# Refining an antibody against a bacterial Aha1-like protein

Target sequence: MTATSADAAMIADRAIYEVFIEAPIHTVWDTLVKTDEALPFFFGAVCDTVDGLKPGKPMRMITPNRKFASVVGEVLEFSPPHRYAHTLKFTQYEDAPCTVIYELAEIDGGTRFRLITENVPAGTKTEKSMVPGGKFITENLKALVETGKPRFSGRMVMMLGPVMALFTPAQCRLDHWPLVEPTLEMPTPEKETPHG

Starting antibody, heavy-chain and light-chain variable domains: VH: QVQLVQSGAEVKKPGSSVKVSCKASGYIFIMGSINWVRQAPGQGLEWMGRISPLFDYADYNGKFKGRVTITADKSTSTAYMELSSLRSEDTAVYYCARGRLWDWYIDYWGQGTLVTVSS VL: DIVMTQTPLSLPVTPGEPASISCRSSKSLRISKGKYALYWYLQKPGQSPQLLIYQASNRASGVPDRFSGSGSGTDFTLKISRVEAEDVGVYYCAQSIGLPDTFGGGTKVEIK

Predicted structure:
Amino acid sequence: MTATSADAAMIADRAIYEVFIEAPIHTVWDTLVKTDEALPFFFGAVCDTVDGLKPGKPMRMITPNRKFASVVGEVLEFSPPHRYAHTLKFTQYEDAPCTVIYELAEIDGGTRFRLITENVPAGTKTEKSMVPGGKFITENLKALVETGKPRFSGRMVMMLGPVMALFTPAQCRLDHWPLVEPTLEMPTPEKETPHG
Amino acid sequence: QVQLVQSGAEVKKPGSSVKVSCKASGYIFIMGSINWVRQAPGQGLEWMGRISPLFDYADYNGKFKGRVTITADKSTSTAYMELSSLRSEDTAVYYCARGRLWDWYIDYWGQGTLVTVSS
Amino acid sequence: DIVMTQTPLSLPVTPGEPASISCRSSKSLRISKGKYALYWYLQKPGQSPQLLIYQASNRASGVPDRFSGSGSGTDFTLKISRVEAEDVGVYYCAQSIGLPDTFGGGTKVEIK
Repeated sequence: MTATSADAAMIADRAIYEVFIEAPIHTVWDTLVKTDEALPFFFGAVCDTVDGLKPGKPMRMITPNRKFASVVGEVLEFSPPHRYAHTLKFTQYEDAPCTVIYELAEIDGGTRFRLITENVPAGTKTEKSMVPGGKFITENLKALVETGKPRFSGRMVMMLGPVMALFTPAQCRLDHWPLVEPTLEMPTPEKETPHG
Repeated sequence: QVQLVQSGAEVKKPGSSVKVSCKASGYIFIMGSINWVRQAPGQGLEWMGRISPLFDYADYNGKFKGRVTITADKSTSTAYMELSSLRSEDTAVYYCARGRLWDWYIDYWGQGTLVTVSS
Repeated sequence: DIVMTQTPLSLPVTPGEPASISCRSSKSLRISKGKYALYWYLQKPGQSPQLLIYQASNRASGVPDRFSGSGSGTDFTLKISRVEAEDVGVYYCAQSIGLPDTFGGGTKVEIK
């Protein structure tokens, strides 16, 4: 169906989620960009790549058991220790992808951490997820770095993850979302037929 | 055996506020949301807002923004809806209802709480 | 807000006869291929609403086979293959694709 041109014309306002983290910038950076281990501040997901986080290369956020992907994207910028940007598409929705940007700056006594969202399609389930998602990530990253433990919400997500995985839609299965070269369009989760 | 049990009916004067409680049982409280939906006499259903106890985060219908506050107490598995600056048109049955995390749809409803606002 | 339009507003039926209720939305309710953020509720007289159909076509637990849902995009239908006396009440469709969640105006099903 063409037309979601009315939907495609609507973009939510840009949003910024900011926290101050009482830690050196490289400590915050190294925690943010870890691959191959579960990230409490990212809903217990693992950041999965082919060959590291590099501009122009794919990334996905997957369950630790490697059965599902929740987010797929392309790395847009990767400038340690200050800036990381990627596209974000939730695999459970047919919403247009948006952009997520992490900005870090050294401030006296620690690190200013910003999570910035752009190009979020308005009136979508993606938009409904991004606000609580942005707050969750920033608050749990701060807690994890400063104390060694995420906030209560992050601890519960890590504990309940296996149960929550039982409710993950089949369209999120990892084999539907391979890590492919992103210089082409991101893969569609199911091949769309005309009218269909 | 999901159950949502709400506080009893209330009669209020215009300009006051009301706080309705909703105690949940039969499931893991933080794995769902609590929605509030009202129904004026002889009218349809109107969604007011939702809280996710896991994220400690609430969304509101903009029609009610500034007058409605939705909260949850995880230790008692109880959600609350407070509506302030009551008007006669706020006379309605107020339902709490459980929402699913992944698809955000309502599957179980409380018994409803009649709030009457009379001048 | 996404507008949900139900027809008919009133639907008198004879027991044993089929019934059909239409719901149209002002915006596509598509979540993904084959999945729609469209739900059907029944409010029996004097009761709270109860979920009948989720994601356009899936019956909720305990809902009899005589209820079925269909449709896609912006147009959806609830069918009762053989109406029973216990099916009387007001039927509502609802969407959850966008904020706020919204309901249709309701269809009152009653016995002739």

The target was a bacterial protein containing an activator of Hsp90 ATPase homologue 1/2-like C-terminal domain. The site lay mostly on helices between target Lys125 and Gln171, with neighboring loops supplying residues such as Phe43, Tyr93 and Glu94. Residues are numbered sequentially along each chain, not by an antibody numbering scheme.

All structures here were modeled, so every effect on binding is a prediction rather than a measurement. Each round tested one mutation on the template, meaning the best design up to that point. The first template was the starting antibody, which could not be placed reliably on the target.

## The heavy-chain CDR-H2 and CDR-H1 loops

Round 1 changed heavy-chain Leu54 to Glu in CDR-H2, and computed binding went down. Neither version had a dependable position on the target, so there were no contacts to compare. The mutation put a charge in place of a hydrocarbon side chain, which can be costly if the position has to be buried. Leucine stayed.

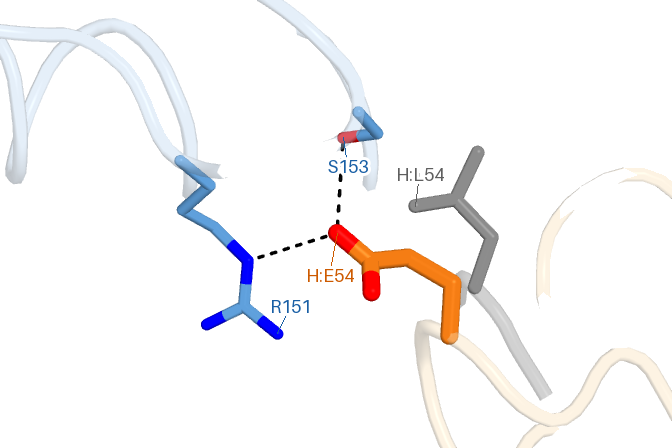
Heavy-chain Leu54 to Glu with target Arg151 and Ser153, the old antibody laid onto the new pose; in all close-ups the old side chain is gray, the new one orange and target residues blue. In every panel, a dashed line is a polar contact in that particular model; some don't hold up in repeat predictions, and the text doesn't count them.

In round 2, heavy-chain Tyr57 to Leu, in the same loop, was predicted to bind worse. The side chain lost its aromatic ring and hydroxyl, but the placement was again too uncertain to tie the result to any contact. The template was unchanged.

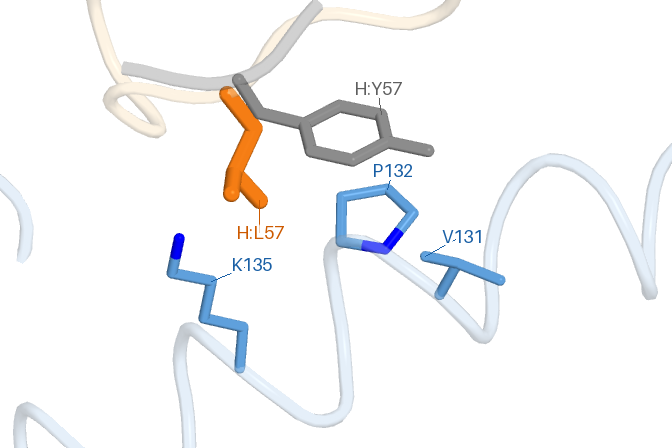
Heavy-chain Tyr57 to Leu, shown with target Val131, Pro132 and Lys135.

Round 3 took heavy-chain Ile30 to Leu in CDR-H1, and computed binding rose sharply. Where the isoleucine version had no settled arrangement, the antibody now docked with Leu30 resting against target Met156. The two amino acids are equal in size and similarly hydrophobic, but isoleucine branches next to the backbone and leucine one carbon farther out. That shape may have let the loop fit the nonpolar face of the target helix. The Leu30 design became the template.

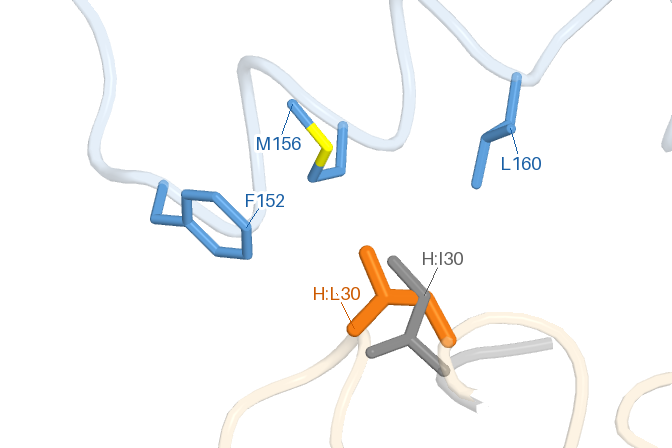
Heavy-chain Ile30 to Leu, shown with target Phe152, Met156 and Leu160.

## The light-chain CDR-L1 and CDR-L3 loops

For round 4, light-chain Lys35 to His in CDR-L1, the predicted effect was strongly negative. The lysine had only grazed target Pro169 and Gln171, yet with histidine the complex could no longer be modeled reliably. Such faint contacts did not explain so large a drop. Lysine's length or charge may have mattered to the loop itself, and it was retained.

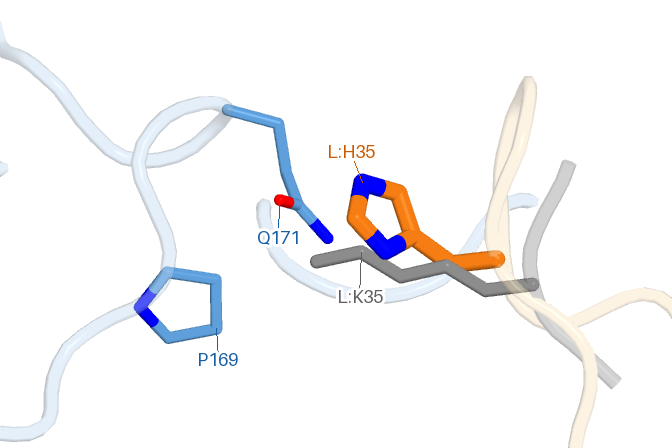
Light-chain Lys35 to His, shown with target Pro169 and Gln171.

Light-chain Ser96 to Asp, in CDR-L3, came out ahead in the prediction for round 5. The serine had formed backbone hydrogen bonds to target Lys125 and Lys128, along with a side-chain hydrogen bond to Lys125. Aspartate preserved the backbone bonds and turned the side-chain contact into a salt bridge. A short acidic residue beside these positively charged lysines was a plausible source of the gain. Elsewhere, heavy-chain Trp102 acquired a hydrogen bond to the backbone of target Met164. Asp96 joined Leu30 in the template.

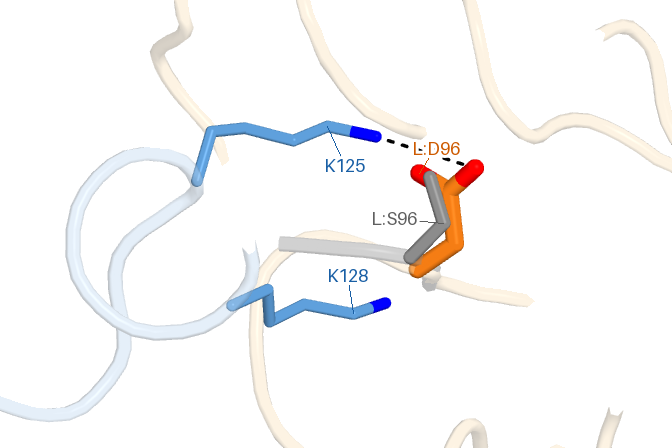
Light-chain Ser96 to Asp, shown with target Lys125 and Lys128.

In round 6, light-chain Gly98 to Asp was computed to be highly unfavorable. The glycine had brushed target Gly123 and Lys128, whereas the aspartate version had no trustworthy placement. Glycine fits tight spaces and allows backbone angles that other residues resist, so crowding or loop strain may have been responsible. A nearby lysine was not enough to make an acid welcome, and glycine was kept.

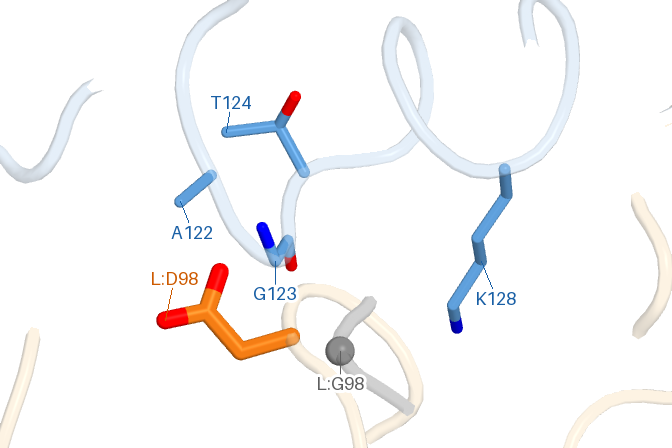
Light-chain Gly98 to Asp, shown with target Ala122, Gly123, Thr124 and Lys128.

## CDR-H3, CDR-H2 and CDR-L3

Round 7 replaced heavy-chain Asp103 with Met in CDR-H3, and computed binding fell. The aspartate had made only glancing contact with target Lys125. The methionine version formed a backbone hydrogen bond to that lysine, but the bond from heavy-chain Trp102 to target Met164 disappeared. Removing a negative charge near Lys125 may have cost more than the new bond returned, since acids and bases attract even without a close salt bridge. Asp103 remained.

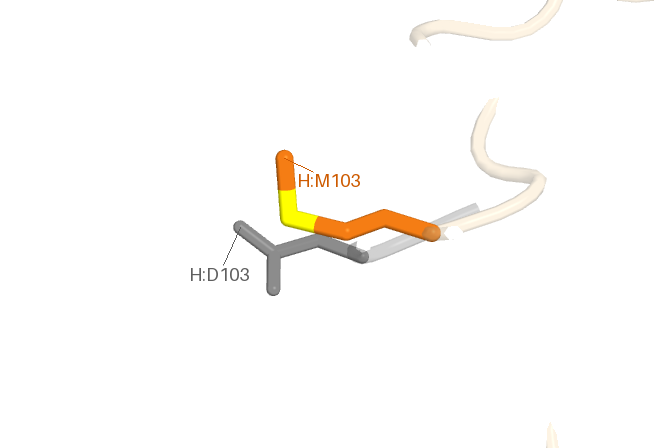
Heavy-chain Asp103 to Met, with no target residue close enough to be drawn.

Heavy-chain Tyr57 to Met, in round 8, was predicted to bind much worse. In the template, the tyrosine lay against target Val131 and Pro132. Methionine still met Pro132 but traded Val131 for Lys135. A flat, rigid ring probably covered this small nonpolar patch better than a thin, flexible chain, which would also fit the decline with leucine in round 2. The template kept its tyrosine.

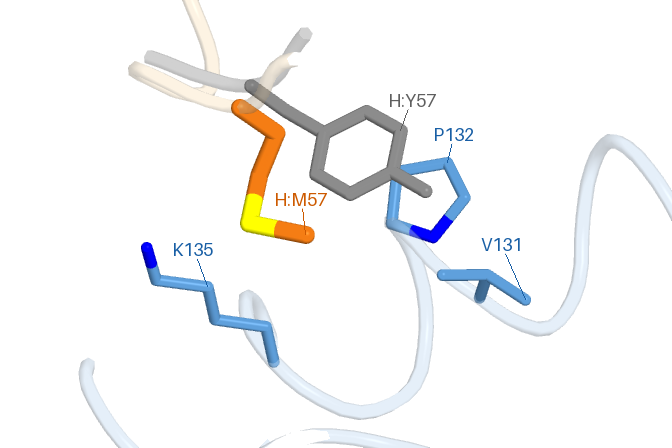
Heavy-chain Tyr57 to Met, shown with target Val131, Pro132 and Lys135.

With light-chain Ile97 to Leu in round 9, computed binding stayed about level. Both CDR-L3 side chains skimmed target Gly123, Thr124, Lys125 and Lys128. The swap that mattered so much at heavy-chain position 30 did little here, perhaps because the contact was too loose for branching to count. The hydrogen bond from heavy-chain Trp102 was lost again, this time without an evident penalty. The mutation was not adopted.

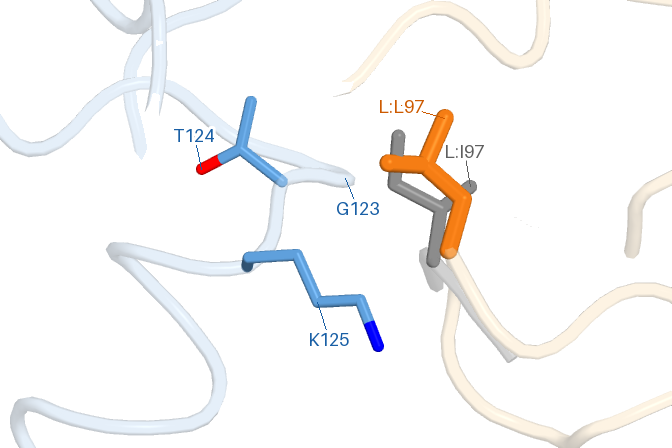
Light-chain Ile97 to Leu, shown with target Gly123, Thr124 and Lys125.

Round 10 changed heavy-chain Trp102 to Ile, and the predicted effect was roughly neutral. Tryptophan had pressed against target Met164 and hydrogen-bonded to its backbone. Isoleucine, whose side chain cannot donate such a bond, leaned on target Phe167 instead, while light-chain Ile97 gained a backbone-to-backbone hydrogen bond with target Lys125. The new contacts may have offset the lost ones. Trp102 stayed in the template, though it did not appear essential.

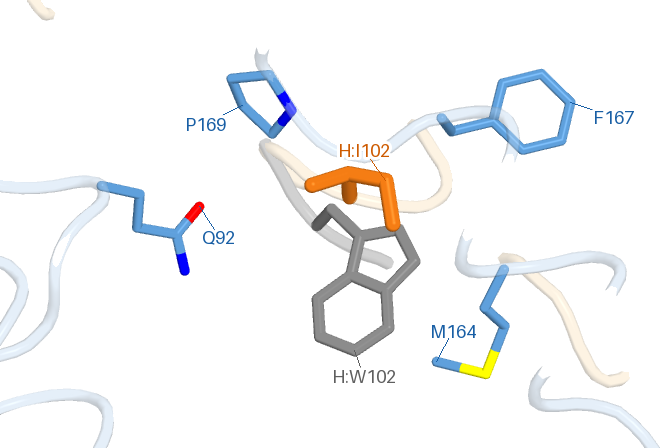
Heavy-chain Trp102 to Ile, shown with target Gln92, Met164, Phe167 and Pro169.

Next door, heavy-chain Leu101 to Ile came out about even in the prediction for round 11. Leucine had nestled against target Met164, while isoleucine had no consistent contact with the target. This suggested that the leucine's contact contributed little, possibly because other heavy-chain residues also covered that methionine. With no clear gain, Leu101 was left in place.

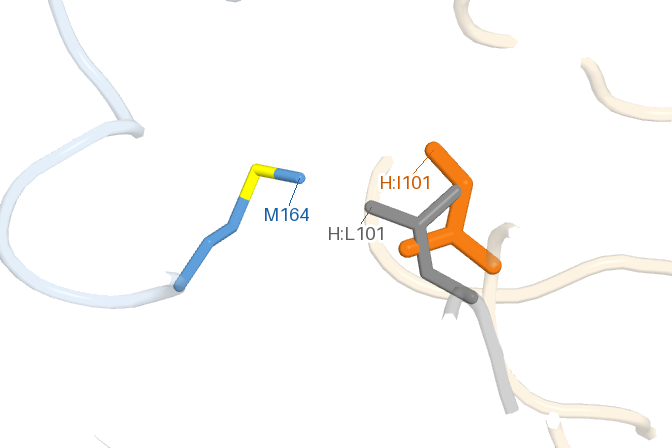
Heavy-chain Leu101 to Ile, shown with target Met164.

In round 12, light-chain Ile97 to His was computed to be unfavorable. Histidine kept the same faint contacts with target Gly123, Thr124, Lys125 and Lys128 and also brushed target Asp95. These contacts did not account for the decline. Given that leucine was tolerated, the position may have preferred an aliphatic side chain to a polar ring that found no bonding partner. Isoleucine was retained.

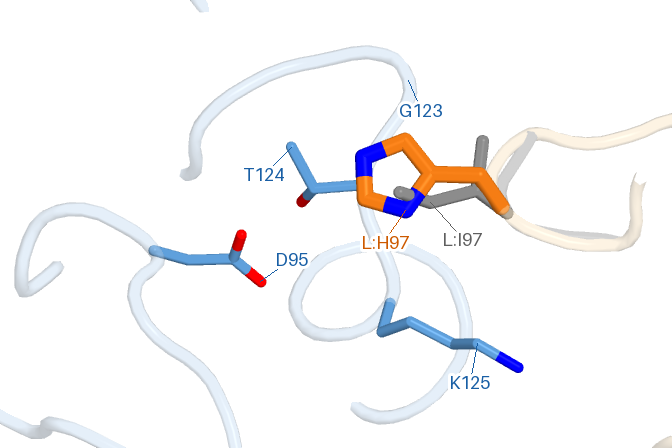
Light-chain Ile97 to His, shown with target Asp95, Gly123, Thr124 and Lys125.

## CDR-L1 and CDR-H2

Round 13 mutated light-chain Lys33 to Tyr in CDR-L1 and left computed binding essentially unchanged. Both residues made a backbone hydrogen bond to target Glu94. Because that contact used the main chain, it could survive a very different side chain, and the lysine's charge apparently added little despite the nearby acid. The template was not altered.

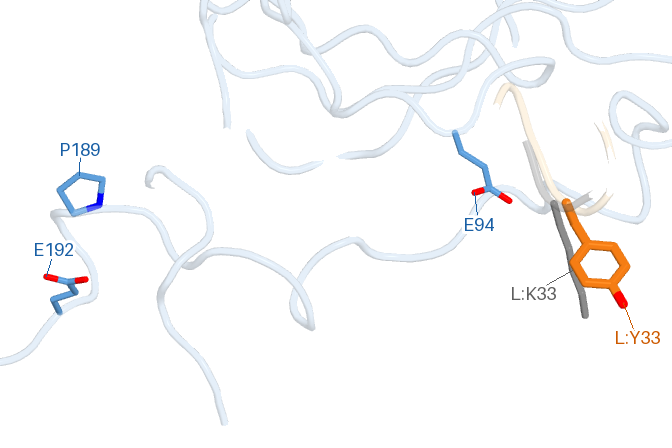
Light-chain Lys33 to Tyr, shown with target Glu94, Pro189 and Glu192.

Round 14 revisited heavy-chain Tyr57 to Leu, now alongside heavy-chain Leu30 and light-chain Asp96, and the design fell far behind in the prediction. Tyrosine had covered target Val131 and Pro132, but with leucine the antibody no longer had a reliable position. Leucine and methionine had both fared poorly here, so hydrophobicity alone seemed insufficient. The ring was the likely requirement, although its role was never separated from that of the hydroxyl. Tyr57 was kept.

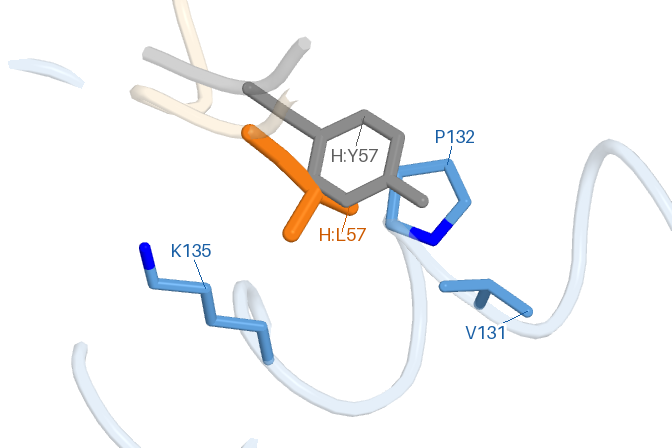
Heavy-chain Tyr57 to Leu on the updated template, shown with target Val131, Pro132 and Lys135.

## The assembled interface

The best design overall was the template from round 5, carrying heavy-chain Ile30 to Leu and light-chain Ser96 to Asp. It was predicted to bind far better than the starting antibody, with moderate confidence in the modeled interface.

Final sequence: VH: QVQLVQSGAEVKKPGSSVKVSCKASGYIFLMGSINWVRQAPGQGLEWMGRISPLFDYADYNGKFKGRVTITADKSTSTAYMELSSLRSEDTAVYYCARGRLWDWYIDYWGQGTLVTVSS VL: DIVMTQTPLSLPVTPGEPASISCRSSKSLRISKGKYALYWYLQKPGQSPQLLIYQASNRASGVPDRFSGSGSGTDFTLKISRVEAEDVGVYYCAQDIGLPDTFGGGTKVEIK

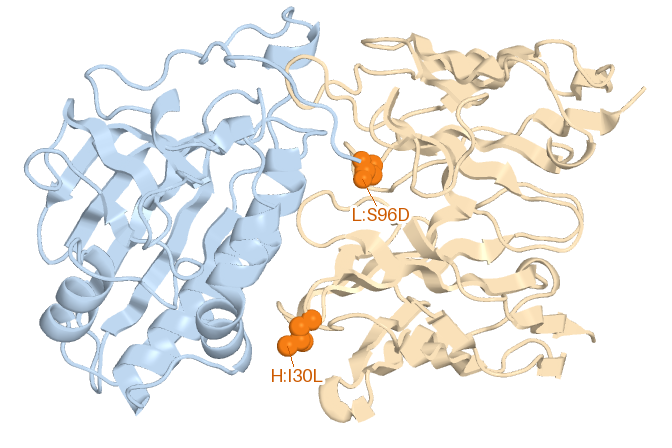
The whole final complex, with the target in pale blue, the antibody in pale orange and the side chains that differ from the start as orange spheres.

## What this target wants from a binder

The predictions favored well-shaped hydrophobic side chains against the target's helices. Heavy-chain Leu30 sat against target Phe152, Met156 and Leu160, and Tyr57 against Val131 and Pro132; these were the clearest side-chain preferences. Heavy-chain Leu54 met target Met156 and Val157, which fit its preference over glutamate. Heavy-chain Met31 lay on target Val163, Met164 and Phe167, and Phe55 on Phe43 and Phe136, though neither was varied.

Around target Lys125 and Lys128, the predictions favored carefully placed acids: light-chain Asp96 and heavy-chain Asp103. Light-chain Asp101 also formed a salt bridge with Lys128, while heavy-chain Arg50 brought a potentially repulsive charge near it. At target Glu94, light-chain Arg30 supplied a salt bridge, and Ile31 and Lys33 made backbone hydrogen bonds. Of these supporting residues, only Lys33 was tested.

There was some latitude for isoleucine at heavy-chain positions 101 and 102, leucine at light-chain 97 and tyrosine at light-chain 33. The predictions argued against non-aromatic replacements for heavy-chain Tyr57, an acid at heavy-chain 54 or light-chain 98, methionine at heavy-chain 103, and histidine at light-chain 35 or 97. They also favored keeping light-chain Lys35 and Gly98, whose replacement was very costly even though both made only slight contact with the target.